Biochemist: The target is a bacterial SUF system NifU family Fe-S cluster assembly protein: MPLDDLYREVIVDHYNSPRNFGKPEKWDIMVEGKNPVCGDEIAIYLTVKNDVVSECHFEGKGCSISIASASVMTESLIGKSLDEVRVILSDFHQLLRGEVCQRCEQYSDAIAFQGVTKFPVRVKCALLAWKTLEGAIPDGDTHQV

The starting binder is an antibody Fv: VH: DVQLQESGPSLVKPSQTLSLTCSVTGDSITSMGWSWIRKFPGNRLEYMGYVDDEGRTYYNPSLKSRISITRDTSKNQYYLDLNSVTTEDTATYYCANLPLEYWGQGTLVTVSA VL: DIVLTQSPATLSVTPGNSVSLSCRASQSVINDLHWYQQKSHESPRLLIKFASERESGIPSRFSGSGSGTDFTLSINSVETEDFGMYFCQQSLEEPYTFGGGTKLEIK

Predicted starting complex, target first:
């Protein structure tokens, strides 16, 4: 499957102009992830106010697909409640399993990644940031009151 | 430290299957992905395919359906099978981890009648 | 397939001088371009990953630059141990592909 089915422009744009890139001064949740299969490394920082993600930042090294995917993720999560974040993360997993994800049109440029499903390494690169954050947000207890 | 070592025949007849073993030490083969690469006479390198940490495979379309990569986690080994070989398959074969950081020393395989 | 074209095919240099090796991709590989050294009777050795990141243990005289389609490996003050073959390799798009190589000869 050639990369042009992955909307090459999306990957180039988000790699060259990554959104929310860089370590912030403050955060509520920080998690790191590493993909030993391709050597990618990512760190994700969330600020949560009144159960809503007010900031989402990332740093990373590695392949262009992993960086672009993390950039898209940060845009998809800002302004969302933690319950909505869980849905978004699950929806992206569905997209990369080759399942229909109607809500994915709403998540920044996430739909562009649907073409990676044939290539195990590309799937792992695209999932890294999303899977890393999913591990940091426990089921049903992210509502801190 | 991860170390890789190729083993198998140095001479294979045309139309037969070329079978190579890569023995991995210093880490479990389920912790990484693993590749096969070959170098033809004249210094042309070709990426042949990989098996990932979950056992999923990718094969270079140039090898069509002739290639198979498998692994045995209990022996910490992974394997290359290339069937229906011709003299054009004569090359030095390397095993490596998927991002090509750690390489075996290579084994020359000659395909000749 | 993405074709990587390396130039020059051969480069002769007196130790102490600096050289640059070129790799051109037939379409953009963004930053997913890596450089390897292969000395006679040895396996390839990763030098530079992702266009410019020096691998651990690689001398600082090796550096990589470029993005998109045009990439350069630079060796400042070449040493006698540096002669051999140099290959670029892209990992943006399967199948992964290698360049044809540049042979570095010590004059």
């Amino acid at each position: 499957m050639p990369l042009d089915d992955l909307y090459r422009e999306v990957i180039v744009d988000h790699y060259n102009s990554p959104r929310n890139f860089g370590k912030p001064e403050k955060w509520d949740i920080m998690v790191e992830g590493k993909n030993p299969v391709c050597g990618d490394e990512i760190a994700i920082y969330l600020t949560v106010k009144n159960d809503v993600v007010s900031e989402c930042h990332f740093e990373g090294k590695g392949c262009s697909i992993s960086i672009a995917s993390a950039s898209v993720m940060t845009e998809s999560l800002i302004g969302k409640s933690l319950d909505e974040v869980r849905v978004i993360l699950s929806d992206f997993h569905q997209l990369l399993r080759g399942e229909v994800c109607q809500r994915c049109e709403q998540y920044s440029d996430a739909i562009a990644f649907q073409g990676v499903t044939k290539f195990p390494v590309r799937v792992k690169c695209a999932l890294l940031a999303w899977k890393t954050l999913e591990g940091a947000i426990p089921d049903g207890d992210t509502h801190q009151v | 430290d991860v170390q890789l070592q190729e083993s198998g025949p140095s001479l294979v007849k045309p139309s037969q299957t070329l079978s190579l073993t890569c023995s991995v030490t210093g880490d479990s083969i389920t912790s990484m992905g693993w590749s096969w690469i070959r170098k033809f006479p004249g210094n042309r390198l070709e990426y042949m395919g990989y098996v990932d940490d979950e056992g999923r495979t990718y094969y270079n379309p140039s090898l069509k359906s002739r290639i198979s990569i498998t692994r045995d986690t209990s022996k910490n080994q992974y394997y290359l099978d290339l069937n229906s070989v011709t003299t054009e398959d004569t090359a030095t074969y390397y095993c490596a981890n998927l991002p090509l950081e750690y390489w075996g020393q290579g084994t020359l395989v000659t395909v000749s009648a | 397939d993405i074709v990587l074209t390396q130039s020059p095919a051969t480069l002769s240099v007196t130790p102490g001088n600096s050289v640059s090796l070129s790799c051109r991709a037939s379409q953009s590989v963004i930053n997913d371009l890596h450089w390897y050294q292969q000395k006679s009777h040895e396996s390839p050795r990763l030098l530079i990953k992702f266009a410019s990141e020096r691998e651990s243990g690689i001398p600082s005289r090796f550096s990589g630059s470029g993005s998109g389609t045009d990439f350069t490996l630079s060796i400042n003050s070449v040493e006698t141990e540096d002669f051999g073959m140099y290959f670029c390799q892209q990992s943006l798009e399967e199948p992964y592909t290698f360049g044809g190589g540049t042979k570095l000869e010590i004059k």

Where do they meet?

Structural biologist: The heavy chain (HC) covers the target's Val37 and the stretch from Phe119 to Lys124. The light chain (LC) meets the helix bearing Arg8 and Tyr15, the Gly62 to Ser64 segment, Phe119 and Arg122. Numbering runs sequentially along each chain, and residues without HC or LC are the target's. All structures and outcomes here are predictions, untested by experiment.

Biochemist: LC Glu94, in CDR-L3, lies against Phe119 and forms a salt bridge with Arg122. Does p.Glu94Arg improve binding?

Structural biologist: No, predicted binding is far worse. The arginine only grazes Lys118 and Phe119, and LC Asp32 pairs with Arg122 while losing its hydrogen bonds to Ser64. A positive charge probably suits this basic patch poorly.

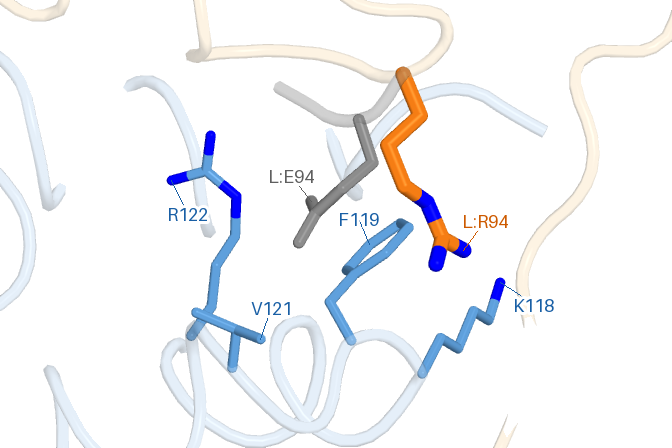
LC p.Glu94Arg near Lys118, Phe119 and Arg122, with the old side chain gray, the new one orange and target residues blue. Each close-up shows one of several predicted models, with close polar atoms joined by dashes; the description keeps to bonds found in a majority of the models.

Biochemist: Is LC p.Glu94Met, replacing the same Arg122 partner, a gain, a loss or neutral?

Structural biologist: A predicted loss. Methionine just brushes Val121, and Arg122 hydrogen-bonds to the LC Ser91 backbone. Removing the acid seems costly, and reversing its charge costlier.

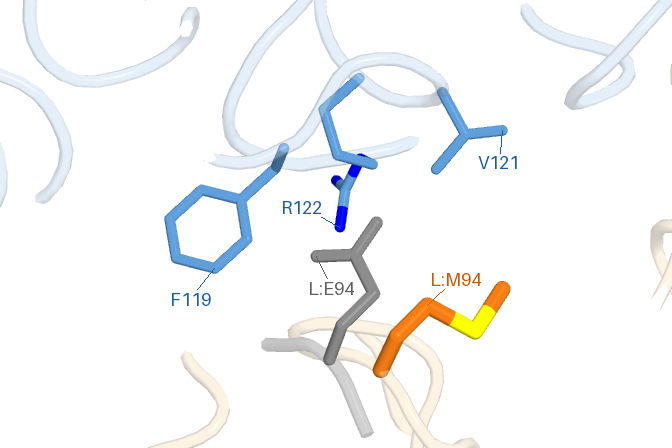
LC p.Glu94Met beside Phe119, Val121 and Arg122.

Biochemist: HC Asp53, in CDR-H2, touches Val37 and pairs with Lys124. With p.Asp53Glu alone, would binding stay the same?

Structural biologist: No, it is expected to decrease. The Lys124 bridge survives and HC Asp52 adds one, but the Val37 contact goes, as do HC Arg56 against Pro120 and the LC Glu94 bridge. The longer acid may fit less snugly.

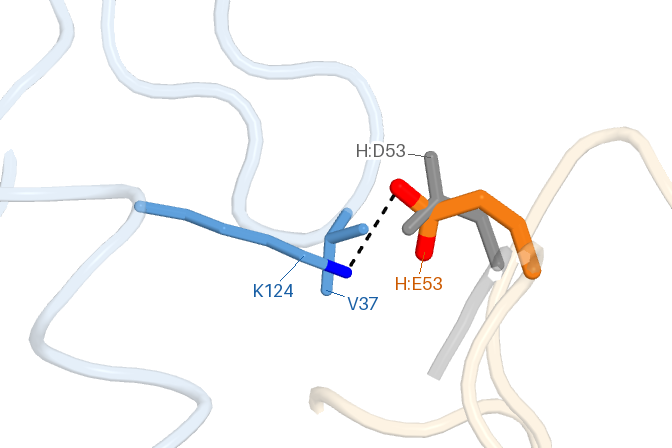
HC p.Asp53Glu with Val37 and Lys124.

Biochemist: LC Phe50, in CDR-L2, rests on Gly62 and Cys63. Does p.Phe50Asn make a better binder?

Structural biologist: No, it is about the same in the model. Asparagine keeps Gly62 and gives up Cys63, so the ring appears dispensable.

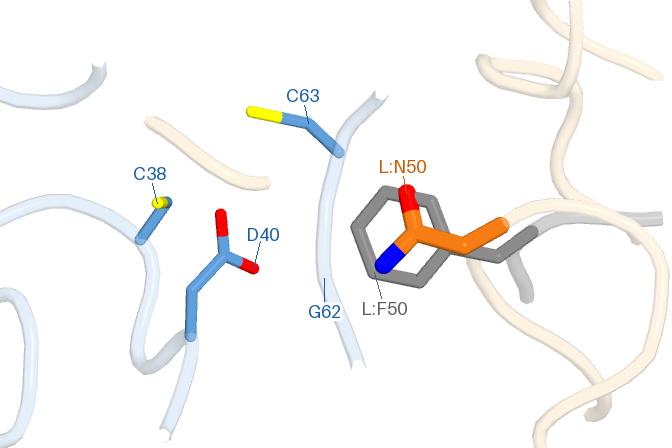
LC p.Phe50Asn near Cys38, Asp40, Gly62 and Cys63.

Biochemist: HC Tyr58, in CDR-H2, leans on Phe119. How would you label p.Tyr58Pro?

Structural biologist: As a predicted loss. Proline makes no lasting target contact, and the LC Glu94 bridge disappears. Losing the aromatic contact probably hurts, and proline may also strain the backbone.

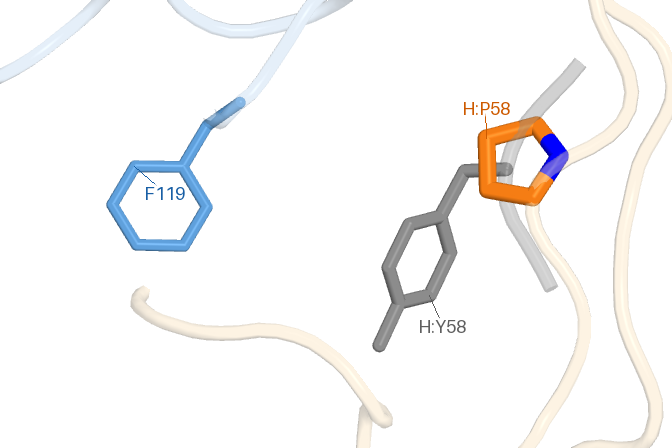
HC p.Tyr58Pro and Phe119.

Biochemist: Back to HC Asp53, between Val37 and Lys124. Would p.Asp53Leu leave binding unchanged?

Structural biologist: No, computed binding falls sharply. Leucine touches Lys124 but cannot pair with its charge, and loses Val37. The LC Glu94 bridge goes too. Since glutamate does less harm, both charge and short reach seem to matter.

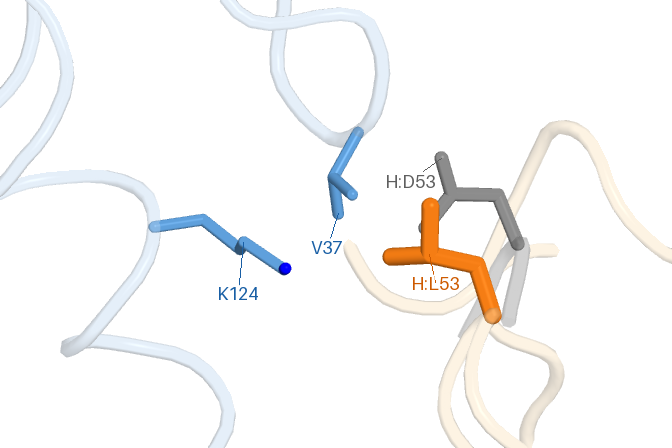
HC p.Asp53Leu with Val37 and Lys124.

Biochemist: Neighbouring HC Asp52 only skims Pro120 and Lys124. Does p.Asp52Arg help?

Structural biologist: No, the prediction is far worse. The complex has no reliable placement, so I cannot describe new contacts. A long cation beside Lys124 could bring both crowding and repulsion.

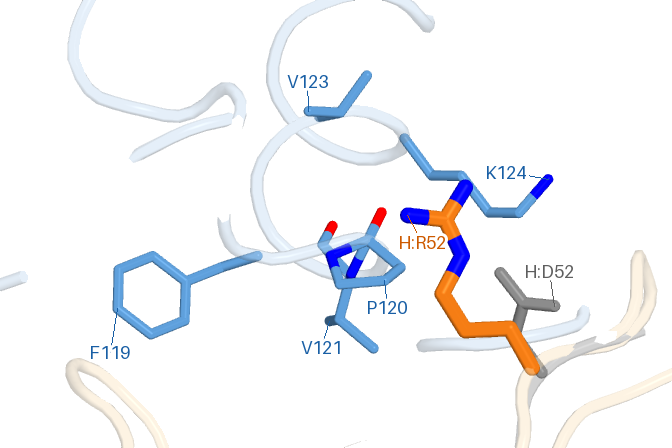
HC p.Asp52Arg, overlaid on the working design's pose, with Phe119, Pro120, Val121 and Lys124.

Biochemist: HC Glu54, in the same loop, pairs with Lys124. Gain, loss or neutral for p.Glu54Asp?

Structural biologist: A predicted gain, and this becomes the working design. Aspartate makes the same salt bridge, so the contacts don't explain it. Perhaps a shorter side chain gives up less freedom on binding.

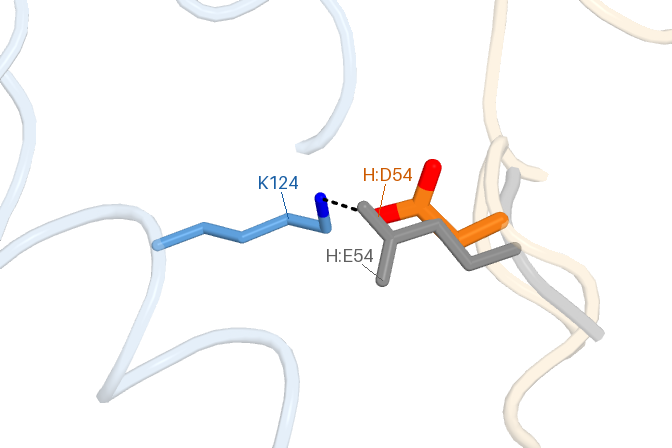
HC p.Glu54Asp and Lys124.

Biochemist: HC Gly33, in CDR-H1, scarcely reaches Val37. If p.Gly33Ala were the only difference from the working design, would binding hold steady?

Structural biologist: No, it increases in the model, so we keep the substitution. Alanine now sits against Val37, while HC Leu98 loses that contact. The added methyl plausibly fills a small hydrophobic gap.

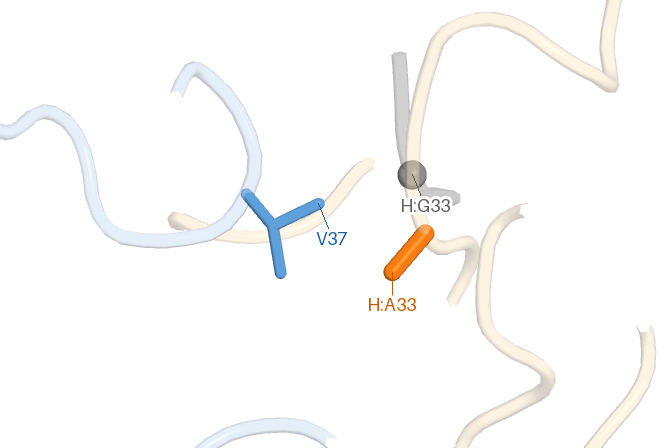
HC p.Gly33Ala and Val37.

Biochemist: LC Glu93, in CDR-L3, forms a salt bridge with Arg8. Is p.Glu93Asp an improvement?

Structural biologist: No, predicted binding is much the same, and glutamate stays. Aspartate pairs with both Arg8 and Arg122, but an extra bridge need not add strength, perhaps because LC Glu94 already engages Arg122.

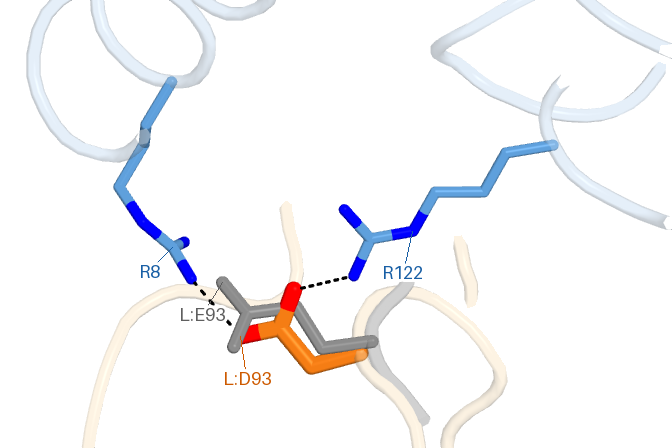
LC p.Glu93Asp with Arg8 and Arg122.

Biochemist: HC Tyr50, in CDR-H2, covers Pro120 and Val121 and hydrogen-bonds to the Val121 backbone. What label does p.Tyr50Asp get?

Structural biologist: A computed loss. Aspartate hardly reaches Val121, and both the HC Tyr58 contact with Phe119 and the LC Glu94 bridge vanish. This nonpolar spot probably needs tyrosine's ring and reach more than another acid.

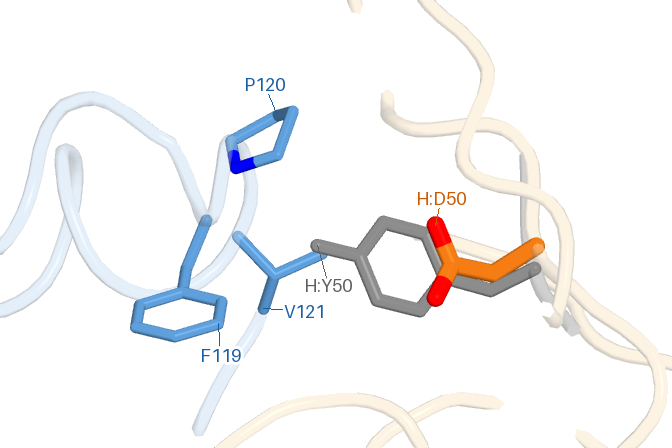
HC p.Tyr50Asp with Phe119, Pro120 and Val121.

Biochemist: LC Asp32, in CDR-L1, nestles against Cys63 and Ser64, hydrogen-bonding to the serine's side chain and backbone. Would binding be the same with p.Asp32Tyr?

Structural biologist: No, it is predicted to drop steeply, and the binder's position becomes too uncertain to read contacts. The ring may simply be too big here.

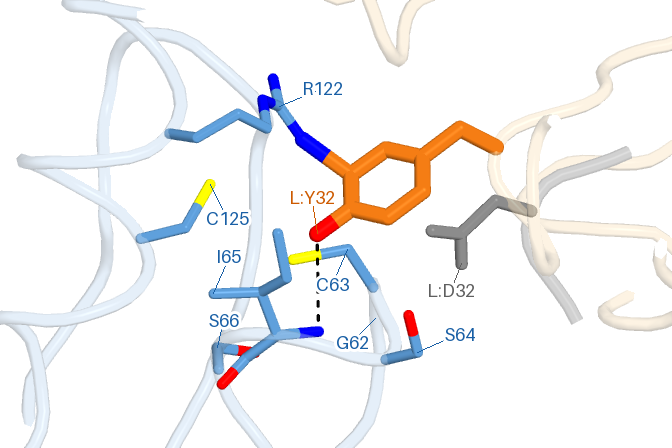
LC p.Asp32Tyr near Gly62, Cys63, Ser64 and Arg122.

Biochemist: Does LC p.Asp32Glu, at that same Cys63 and Ser64 contact, make a better binder?

Structural biologist: No, a far worse one in the model. Glutamate keeps those contacts and pairs with Arg122, but LC Glu94 loses that partner, HC Tyr58 leaves Phe119 and HC Asp52 leaves Lys124. The extra length apparently unsettles the wider interface.

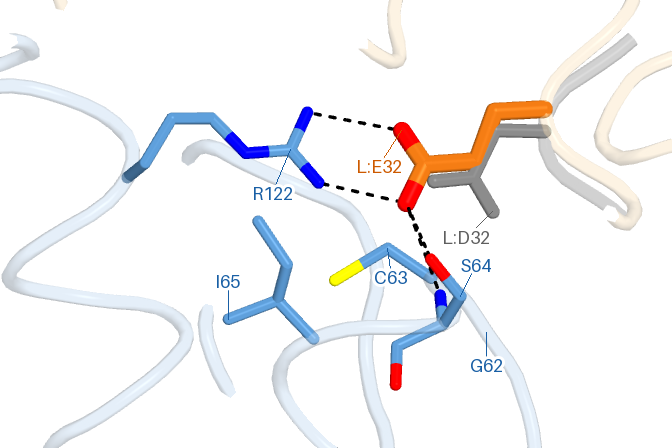
LC p.Asp32Glu with Cys63, Ser64 and Arg122.

Biochemist: And LC p.Asp32Asn, swapping Ser64's acidic partner for an amide: gain, loss or neutral?

Structural biologist: A predicted loss, milder than with the larger residues. Asparagine retains only the hydrogen bond to the Ser64 side chain, while LC Asn31 picks up the Gly62 and Ser64 backbones. Ser64 lies in a helix, and a carboxylate is probably the better acceptor for its backbone NH.

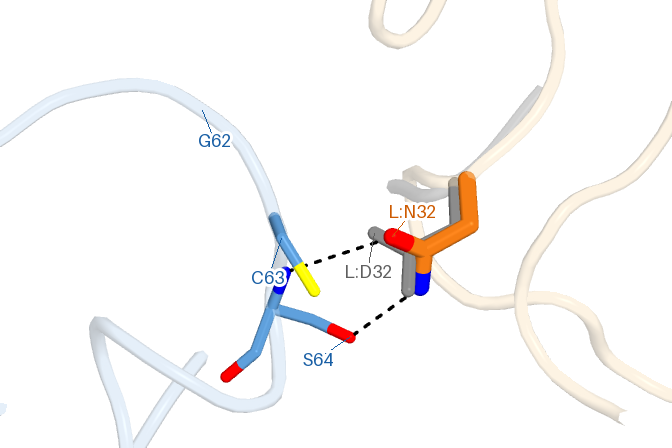
LC p.Asp32Asn with Gly62, Cys63 and Ser64.

Biochemist: LC Asn31, also in CDR-L1, touches Tyr15 and hydrogen-bonds to it. Would p.Asn31His leave binding as it is?

Structural biologist: No, it is expected to increase, and histidine joins the working design. It preserves the Tyr15 interactions, touches Ser64 and hydrogen-bonds to the Gly62 backbone. The polar ring seems well sized to span both parts of the site.

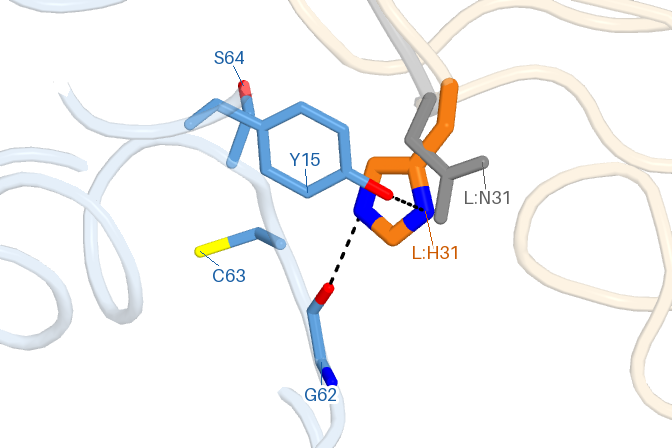
LC p.Asn31His with Tyr15, Gly62 and Ser64.

Biochemist: HC Asp54 pairs with Lys124. Does p.Asp54Tyr improve on it?

Structural biologist: No, modelled binding is worse. Tyrosine makes only glancing contact with Lys124, and HC Asp52 loses its own. Either acid forms the bridge here, so the missing charge is the likely cause.

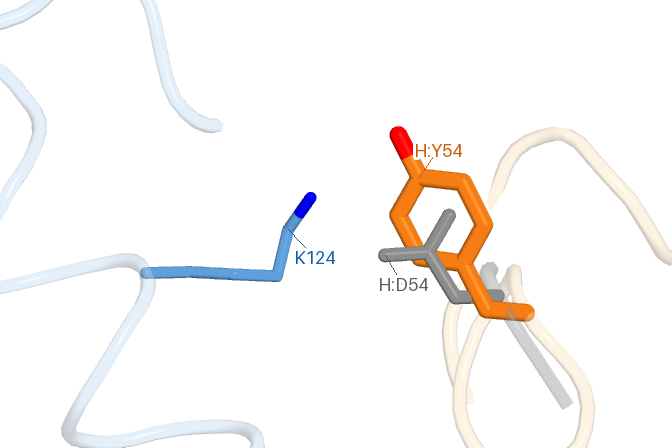
HC p.Asp54Tyr and Lys124.

Biochemist: LC Asp32 still holds Cys63 and Ser64, now with LC His31 next door. How do you label p.Asp32Asn in this setting?

Structural biologist: Again a predicted loss. Asparagine keeps the Ser64 side-chain and backbone hydrogen bonds this time but lies less closely against Cys63 and Ser64, even as LC His31 gains contacts with both. That suggests aspartate's charge matters beyond merely making those bonds.

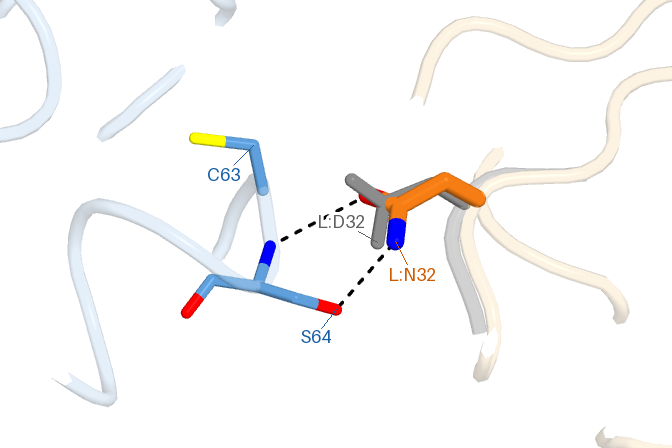
LC p.Asp32Asn with Cys63 and Ser64.

Biochemist: Which design comes out best overall?

Structural biologist: The one combining HC p.Glu54Asp, HC p.Gly33Ala and LC p.Asn31His. It is predicted to bind far better than the start, with a confidently modelled interface: VH: DVQLQESGPSLVKPSQTLSLTCSVTGDSITSMAWSWIRKFPGNRLEYMGYVDDDGRTYYNPSLKSRISITRDTSKNQYYLDLNSVTTEDTATYYCANLPLEYWGQGTLVTVSA VL: DIVLTQSPATLSVTPGNSVSLSCRASQSVIHDLHWYQQKSHESPRLLIKFASERESGIPSRFSGSGSGTDFTLSINSVETEDFGMYFCQQSLEEPYTFGGGTKLEIK

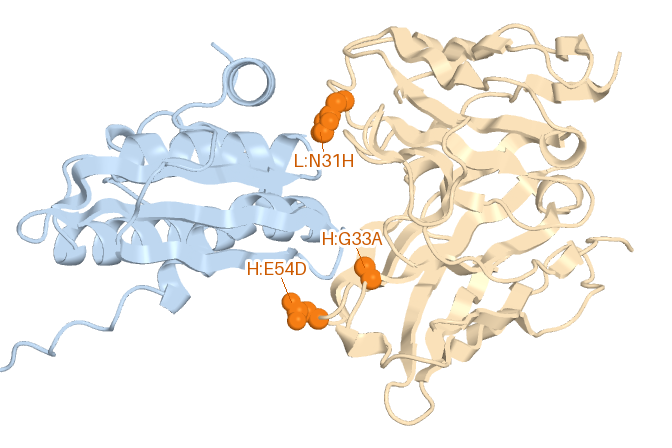
The final complex, with the target pale blue, the binder pale orange and side chains differing from the start as orange spheres.

Biochemist: So what does this target want from a binder?

Structural biologist: The predictions favor acids facing its basic residues: aspartates at HC 52, 53 and 54 around Lys124, and LC Glu94 at Arg122. On the nonpolar stretch from Phe119 to Val121 they favor HC Tyr50 and Tyr58, with a small methyl from HC Ala33 against Val37. At Ser64 they favor the short, charged LC Asp32, with LC His31 linking Tyr15 to Gly62. LC Ile30 also lies against Ile11, Val12 and Tyr15, though no variant probes it. LC 50 tolerates asparagine, and LC 93 takes either acid.

They disfavor positive charge near Arg122 or Lys124, neutral replacements for the key acids, loss of either tyrosine, and longer side chains at HC 53 or LC 32, even ones that keep the charge.